# Mutating a nanobody against a Caudoviricetes C2H2-type domain-containing protein

The target, a C2H2-type domain-containing protein from Caudoviricetes: MSSTTFEASFKEAFKKLLIEEGVQDVDEVVSVEEDTYYSGYCETCYYEEQIVRVHYLDTHGAAQSHAIWDTLSNLINDLLKEWPS

The starting nanobody, numbered sequentially along its chain: QVQLVESGGGLVQPGGRLRLSCAASGFDIDIAFMQWYRQSPGTERELVAAIGAKGNLTDYGDSVKGRFTISRDNAKTTVYLEMNSLKPEDTATYYCSAFVTLELYWGRGTQVTVSS

Modelled complex:
Amino acid sequence: MSSTTFEASFKEAFKKLLIEEGVQDVDEVVSVEEDTYYSGYCETCYYEEQIVRVHYLDTHGAAQSHAIWDTLSNLINDLLKEWPS
Amino acid sequence: QVQLVESGGGLVQPGGRLRLSCAASGFDIDIAFMQWYRQSPGTERELVAAIGAKGNLTDYGDSVKGRFTISRDNAKTTVYLEMNSLKPEDTATYYCSAFVTLELYWGRGTQVTVSS
């Protein structure tokens, strides 16, 4: 079993994504969830956008989160393409 | 232990319909991101559809948009894929997948064959 290589774990894959997003002091990814972000200025002019919220512990042990502007399906699919099968 | 069991596949003519089911057990489906993938021999696995844990964000592969519908019934711990207007290009093994607790699980697959 691949144990500690970056391609062996979704936890490590999402940590790498946070770092690429410019997030500092990331220690451990705890969970991910999908969410919807609303933006707009009137009842018929708002926009719904899917985001992925990554929950992590920072290097001080504090709980933090970061939003990635993509869908969870796209992120998982892209990661699967990078993993050796 | 996690189990995903697909059913409902079969042989169908072009333009036909099928409904796939994925019975899930061994995890809390209420927090699971559920997906369908497919794979034909000699090709890479392809995302078909996904449905979010919070009930209703859906996503579809470009080649199936408008023809396929994913849904979930958490009370029955089951995910569905309704496939309409089937084409020979839809011939593949269809796999149910669950992403939960940062782990990805796969079912055994069910065969769908679209042929005249």

All structures and binding effects here are computed, not measured, and may be mistaken.

1. With A53S, L57W and L102T, the nanobody is predicted to bind more tightly. In CDR2, S53 keeps the backbone hydrogen bond to target E34 and adds another through its hydroxyl, while W57 extends beyond target Q50 to T71 and S73. In CDR3, the smaller T102 gives up target V29, V30 and V32 but keeps K11 and S31. Backbone hydrogen bonds appear from binder T102 to target F10, T101 to V32, and L4 to T5, suggesting a closer fit against the target's strands. Any of the three mutations could be responsible, and together they define the new parent sequence.

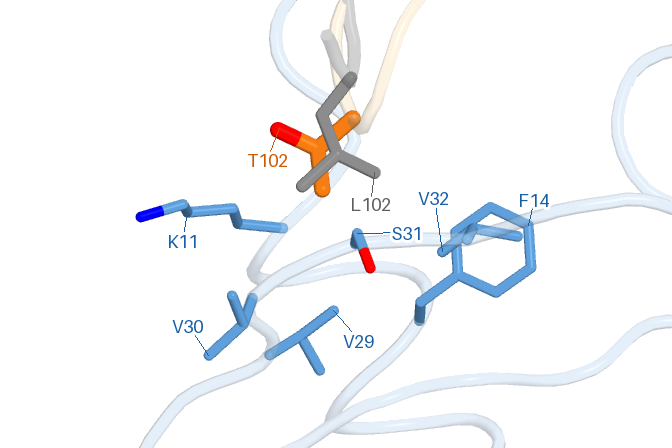
L102T beside target K11, F14 and V29 to V32, with the old side chain gray, the new one orange and target residues blue. Dashes in these pictures mark polar contacts in a single prediction; the discussion ignores those that don't recur across predictions.

2. F33H, S53Y and W57Q give a mutant predicted to bind far more weakly. It has no reliable pose, so we can only reason from the parent. There, F33 in CDR1 lies against target E34, L72, S73 and I76, a partly hydrophobic patch that may suit histidine poorly. Tyrosine could crowd target E34, and glutamine lacks the broad face of W57.

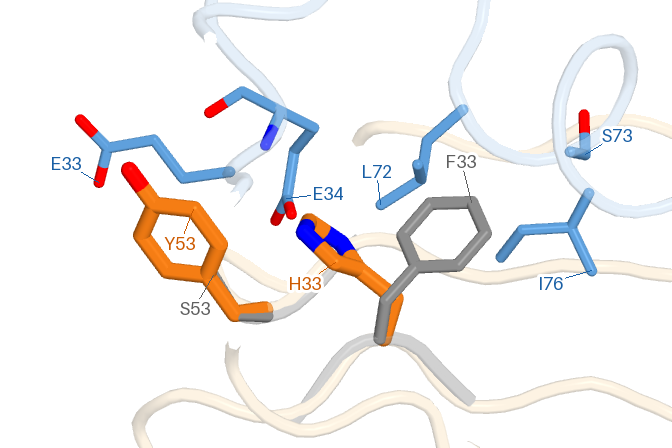
F33H and S53Y laid onto the parent's pose, near target E33, E34, L72, S73 and I76.

3. The mutant carrying I29V, G52A and L104F is predicted to bind more tightly. F104 keeps leucine's backbone bond to target A8 and its packing against F10, I76 and L80, a hydrophobic surface that a ring may fill better. Binder position 29 has no steady contact either way, and position 52 still only grazes target E34. Nearby, binder W106 trades target L80 for E7, and R108 gains a backbone bond to target T4. F104 is the likeliest contributor, though it is not isolated, and all three pass into the parent sequence.

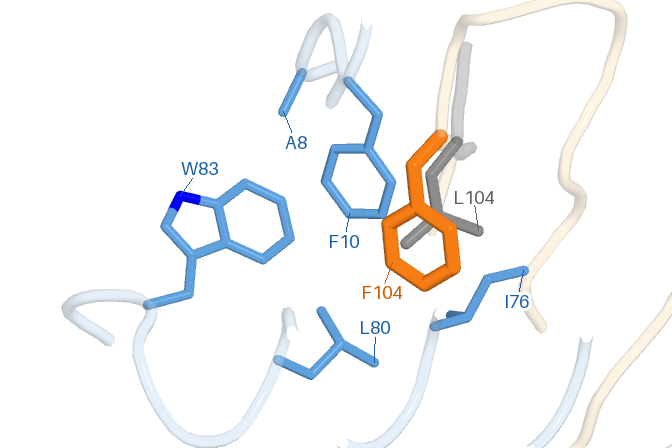
L104F with target A8, F10, I76, L80 and W83.

4. Combining F33L, T101Y and E103S leaves the nanobody predicted to bind much more weakly, with no dependable model of the complex. In the parent, T101 rests on target S31 and pairs its backbone with V32, where tyrosine might not fit. The mutant also shrinks the side chain facing target L72 and I76 and removes the glutamate that hydrogen-bonds to target S9, so the cause is ambiguous.

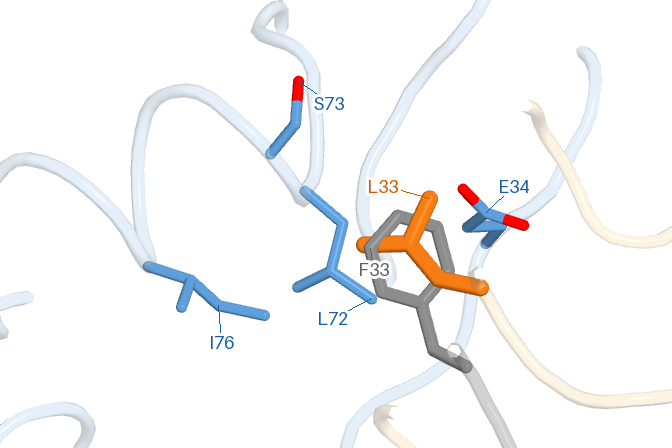
F33L among target E34, L72, S73 and I76.

5. The A50L, F99R and Y105E mutant is predicted to bind far more weakly, and its placement is uncertain. The parent's F99 sits among target F10, F14, V32, L72 and I76, where burying arginine's charge would probably be costly. Glutamate at 105 would replace a ring resting on target E7 with a like charge, and leucine adds bulk where A50 skims target S73.

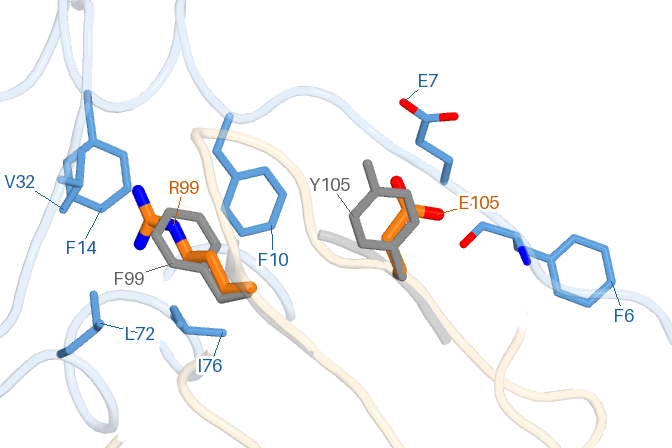
F99R and Y105E superimposed on the parent's pose, with target E7, F10, F14, V32, L72 and I76.

6. With T101G, E103Q and F104L, binding is predicted to be much weaker. Q103 removes the like charge beside target E7 and hydrogen-bonds to it, but leaves S9. G101 keeps its backbone bond to target V32 while losing the packing on S31. L104 loses target F10 and the backbone bond to A8, touching F6 instead. Binder W57 and D59 also release target S73, so the losses seem to spread beyond CDR3.

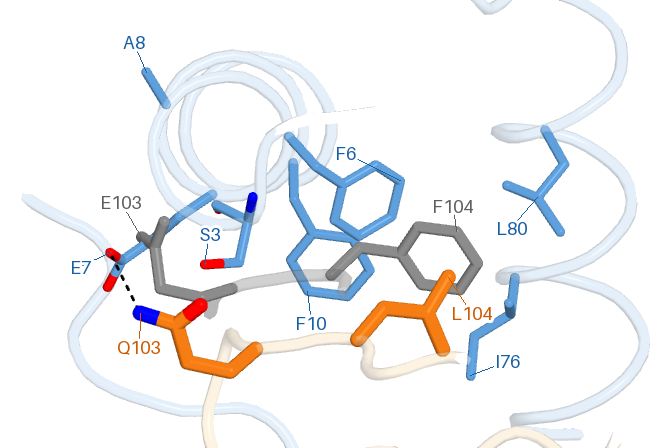
F104L and E103Q near target F6, E7, A8, F10, I76 and L80.

7. Next come S53T, T102A and E103T, and the mutant is predicted to bind more weakly. T53 loses both hydrogen bonds to target E34, perhaps because its extra methyl group is awkward there. A102 keeps the backbone bond to target F10 and contact with K11, but no longer reaches S31. T103 rests on target E7 without glutamate's bond to S9.

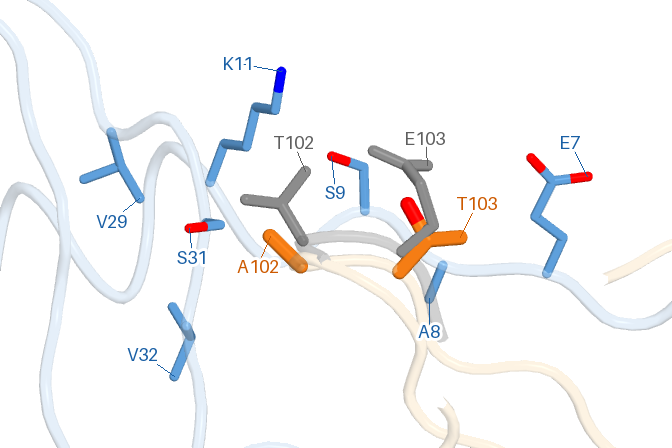
T102A and E103T alongside target E7, S9, K11 and S31.

8. W57L, T102L and E103R produce a nanobody predicted to bind far more weakly. R103 turns the like-charge pairing with target E7 into a salt bridge, and L102 regains target V29, V30 and V32. However, L57 touches only target Q50, binder T101 leaves target S31, and binder L4 loses its hold on target T5. The extra contacts apparently do not make up for a looser fit elsewhere.

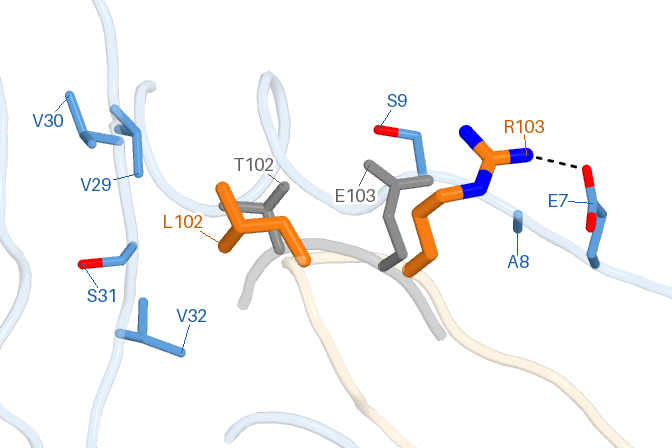
T102L and E103R with target E7 to S9 and V29 to V32.

9. Introducing Q35F, T102F and F104V gives much weaker predicted binding and no trustworthy pose. The parent's Q35, in CDR1, touches target I76, and T102 lies against target K11 and S31; rings may be too large at either site. Valine at 104 would probably cover less of target F10, I76 and L80.

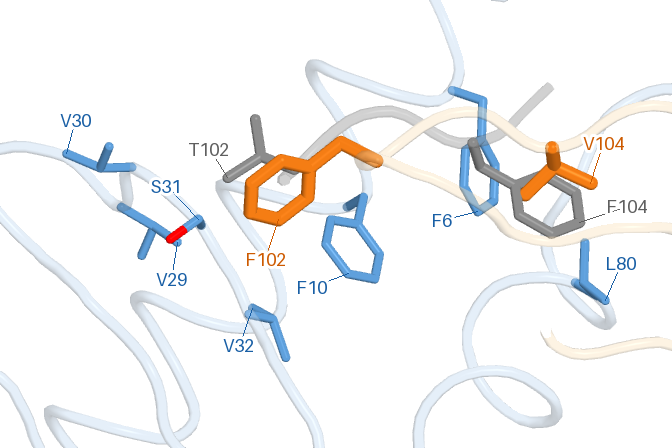
T102F and F104V beside target F6, F10, V29 to V32 and L80.

10. The nanobody with A50I, S53T and Y105A is also predicted to bind far more weakly. No pose can be assigned with confidence. Isoleucine may crowd target S73, which A50 just reaches, and alanine removes the ring lying on target E7. S53T has already accompanied the loss of the bonds to target E34 in mutant 7.

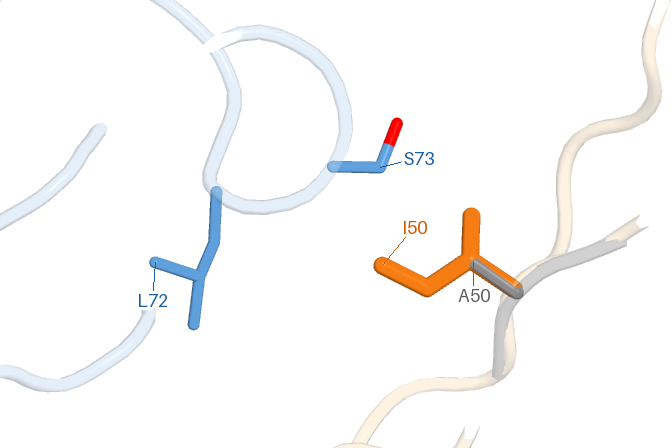
A50I placed on the parent's pose, next to target L72 and S73.

11. For W57S, D59H and T102M, the prediction is much weaker binding, without a settled binding mode. Serine cannot span target Q50, T71 and S73 as tryptophan does, and histidine may not reproduce the hydrogen bond from D59 to target S73. Methionine brings a long side chain to the site beside target K11 and S31.

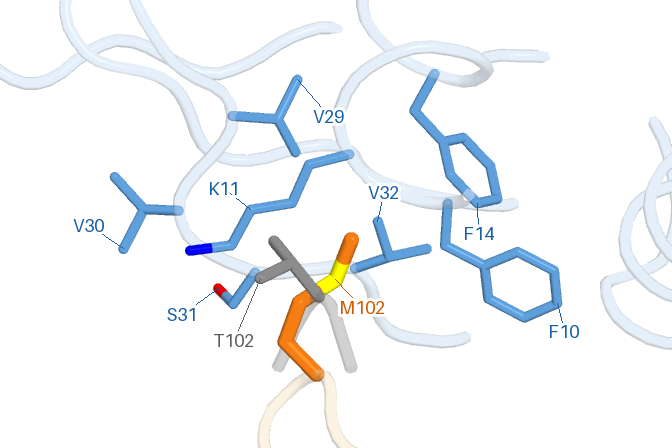
T102M near target F10, K11, F14 and V29 to V32.

12. Q35A, A50L and W57L together are predicted to make the nanobody bind far more weakly, again without a credible pose. All three positions face the target helix bearing S73 and I76. The mutant trims the side chains touching those residues at 35 and 57 while enlarging the one at 50, which plausibly spoils the match in shape.

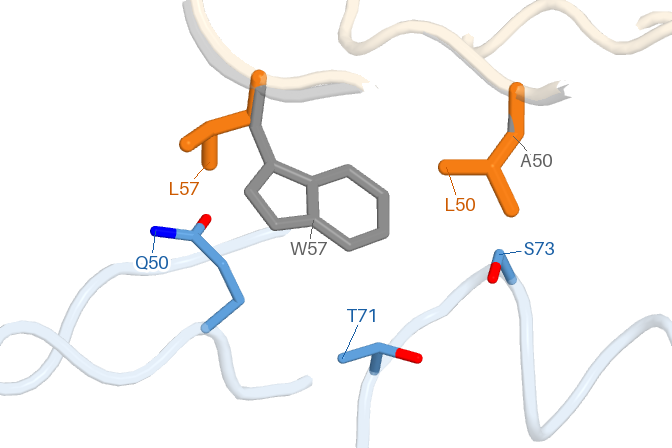
W57L and A50L overlaid on the parent's pose, with target Q50, T71 and S73.

13. With I31K, F33L and E103S, the mutant is predicted to bind more tightly. L33 keeps target E34, L72 and S73 but releases I76. Binder Q35 also leaves I76 and now hydrogen-bonds to the side chain and backbone of target S73, while binder D59 loses its bond there. S103 gives up target S9 and replaces the like charge near E7 with a hydrogen bond. Position 31 has no steady contact before or after, so contacts cannot explain any effect it has. This becomes the parent sequence. Mutant 4 shared F33L and E103S, which points to T101Y as its problem, unless K31 compensates here.

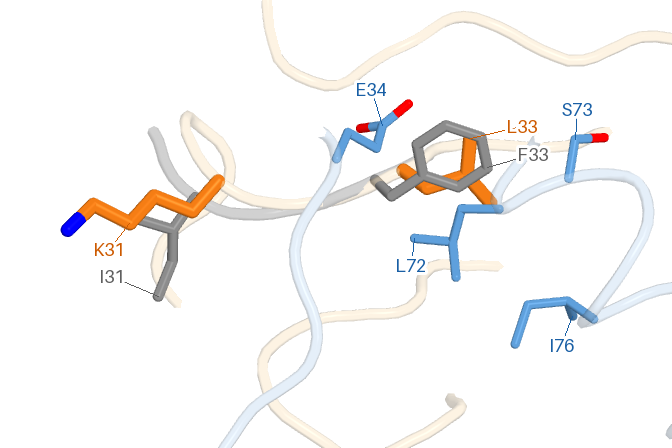
F33L and I31K, with target E34, L72, S73 and I76.

14. The L33F, S53L and W57L mutant is predicted to bind much more weakly, and no convincing complex emerges. Earlier parents accommodated F33 against target L72 and S73, so suspicion falls more on CDR2. L53 has no hydroxyl to offer target E34, and L57 presents less surface to target Q50, T71 and S73.

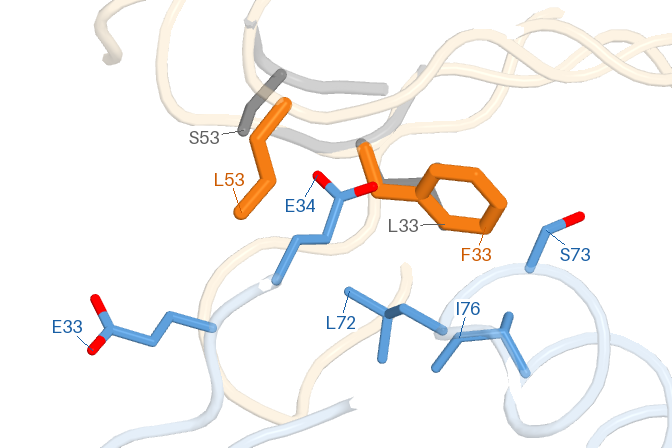
L33F and S53L mapped onto the parent's pose, near target E33, E34, L72, S73 and I76.

15. After W57L, S103R and F104L, the nanobody is predicted to bind more weakly. R103 forms a salt bridge with target E7 and packs against S9, and L104 keeps the same partners as phenylalanine. But L57 no longer reaches target S73, binder Q35 loses both bonds to that serine, and binder W106 swaps target E7 for L80. As in mutant 8, the salt bridge appears insufficient to offset the other changes.

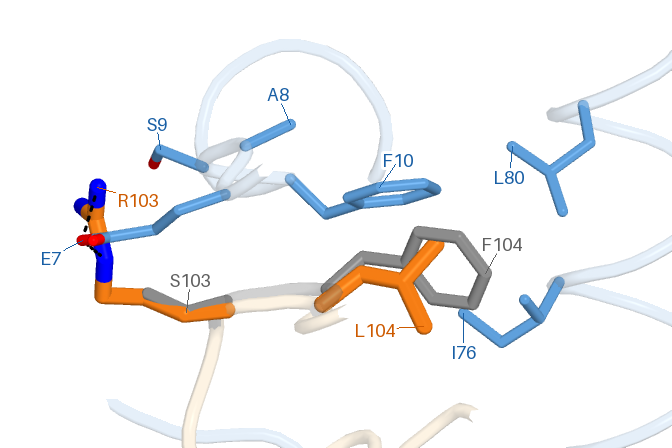
F104L and S103R among target E7, A8, S9, F10, I76 and L80.

16. L33R, T102D and S103Y lead to far weaker predicted binding, with the pose unresolved. Arginine might reach target E34, but would bring a charge against hydrophobic L72. Aspartate could be hard to bury at 102 despite the nearby target K11, and tyrosine may not preserve serine's bond to target E7.

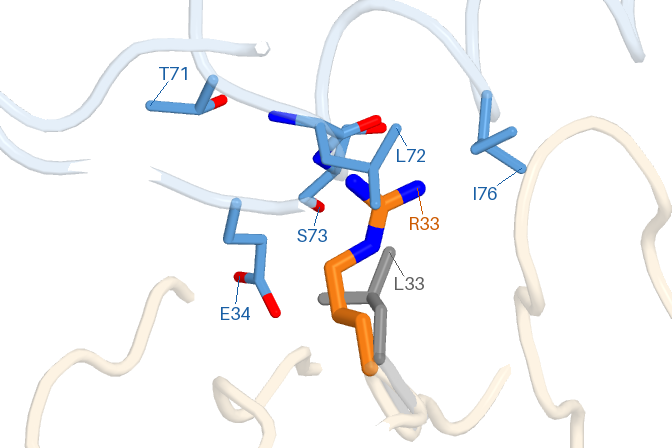
L33R set onto the parent's pose, with target E34, T71, L72, S73 and I76.

17. Carrying L33F, T101G and T102L, the nanobody is predicted to bind much more weakly. F33 touches the same target residues as L33, though binder Q35 loses its bond to the target S73 backbone. G101 again gives up target S31. L102 spreads over target V29 to V32 but loses the backbone bond to F10. Binder L4 detaches from target T5, as it did alongside L102 in mutant 8, hinting that bulk at 102 disturbs how the whole nanobody sits.

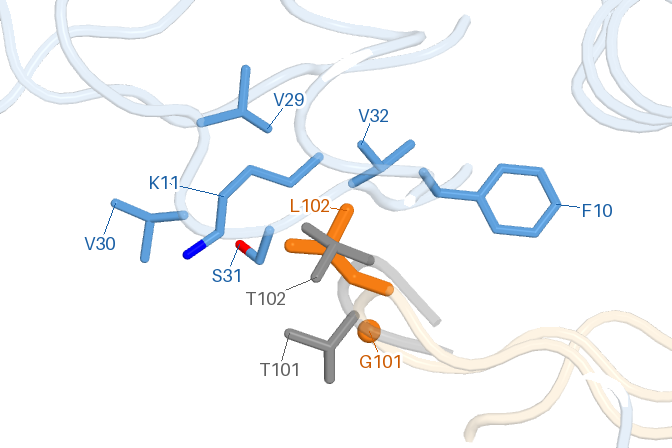
T102L and T101G against target F10, K11 and V29 to V32.

18. The mutant with T101M, T102Q and F104M is predicted to bind far more weakly, and cannot be placed reliably. The parent's residues at these positions bond through their backbones to target V32, F10 and A8, respectively. Replacing two compact threonines and a ring with long, flexible side chains may unsettle that pairing.

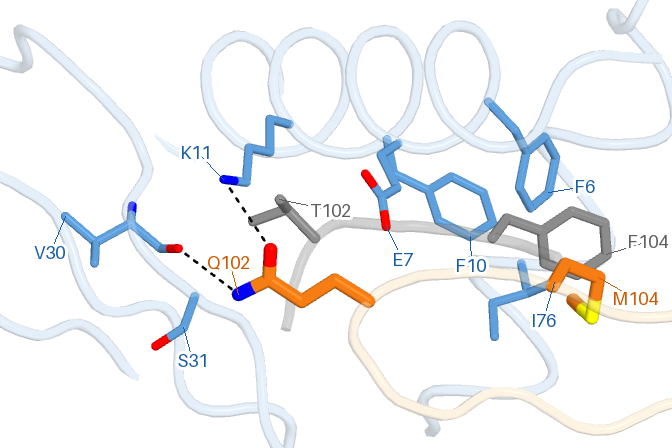
T102Q and F104M near target F6, E7, F10, K11, S31 and I76.

The best design is mutant 13, which accumulates I29V, I31K, F33L, G52A, A53S, L57W, L102T, E103S and L104F. It has a confidently modelled interface and is predicted to bind much more tightly than the starting nanobody.

Its sequence: QVQLVESGGGLVQPGGRLRLSCAASGFDVDKALMQWYRQSPGTERELVAAIASKGNWTDYGDSVKGRFTISRDNAKTTVYLEMNSLKPEDTATYYCSAFVTTSFYWGRGTQVTVSS

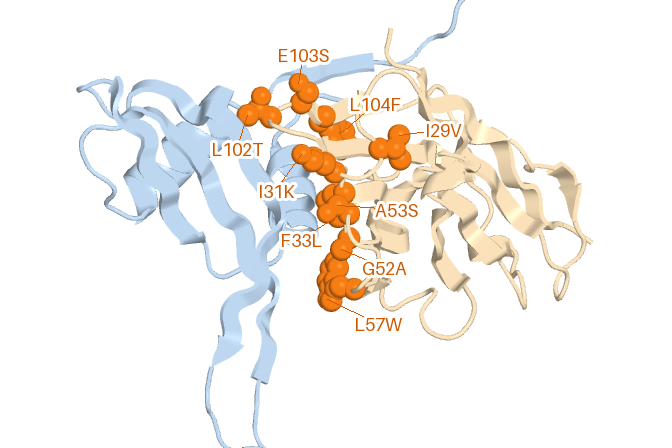
The whole final complex, with the target pale blue, the binder pale orange and side chains that differ from the start as orange spheres.

Because mutations always came in threes, preferences at single positions remain inferences. The predictions favor a binder that pairs its backbone with the target, through positions 101, 102, 104 and 106 to target V32, F10, A8 and F6. Compact threonines suit 101 and 102, while phenylalanines at 99 and 104 cover the hydrophobic surface around target F10, I76 and their neighbors. Beside target E7, the predictions favor a small, neutral hydrogen-bonding residue at 103 and tyrosine at 105.

Elsewhere, they favor leucine or phenylalanine at binder position 33 against target L72, glutamine at 35 and a small residue at 50 near target S73, serine at 53 for target E34, and tryptophan at 57 across target Q50, T71 and S73. They argue against charge at 33 or 99, bulk at 50, 53, 101 or 102, glycine at 101, and smaller side chains at 57 or 104, even when the same mutant gains a salt bridge.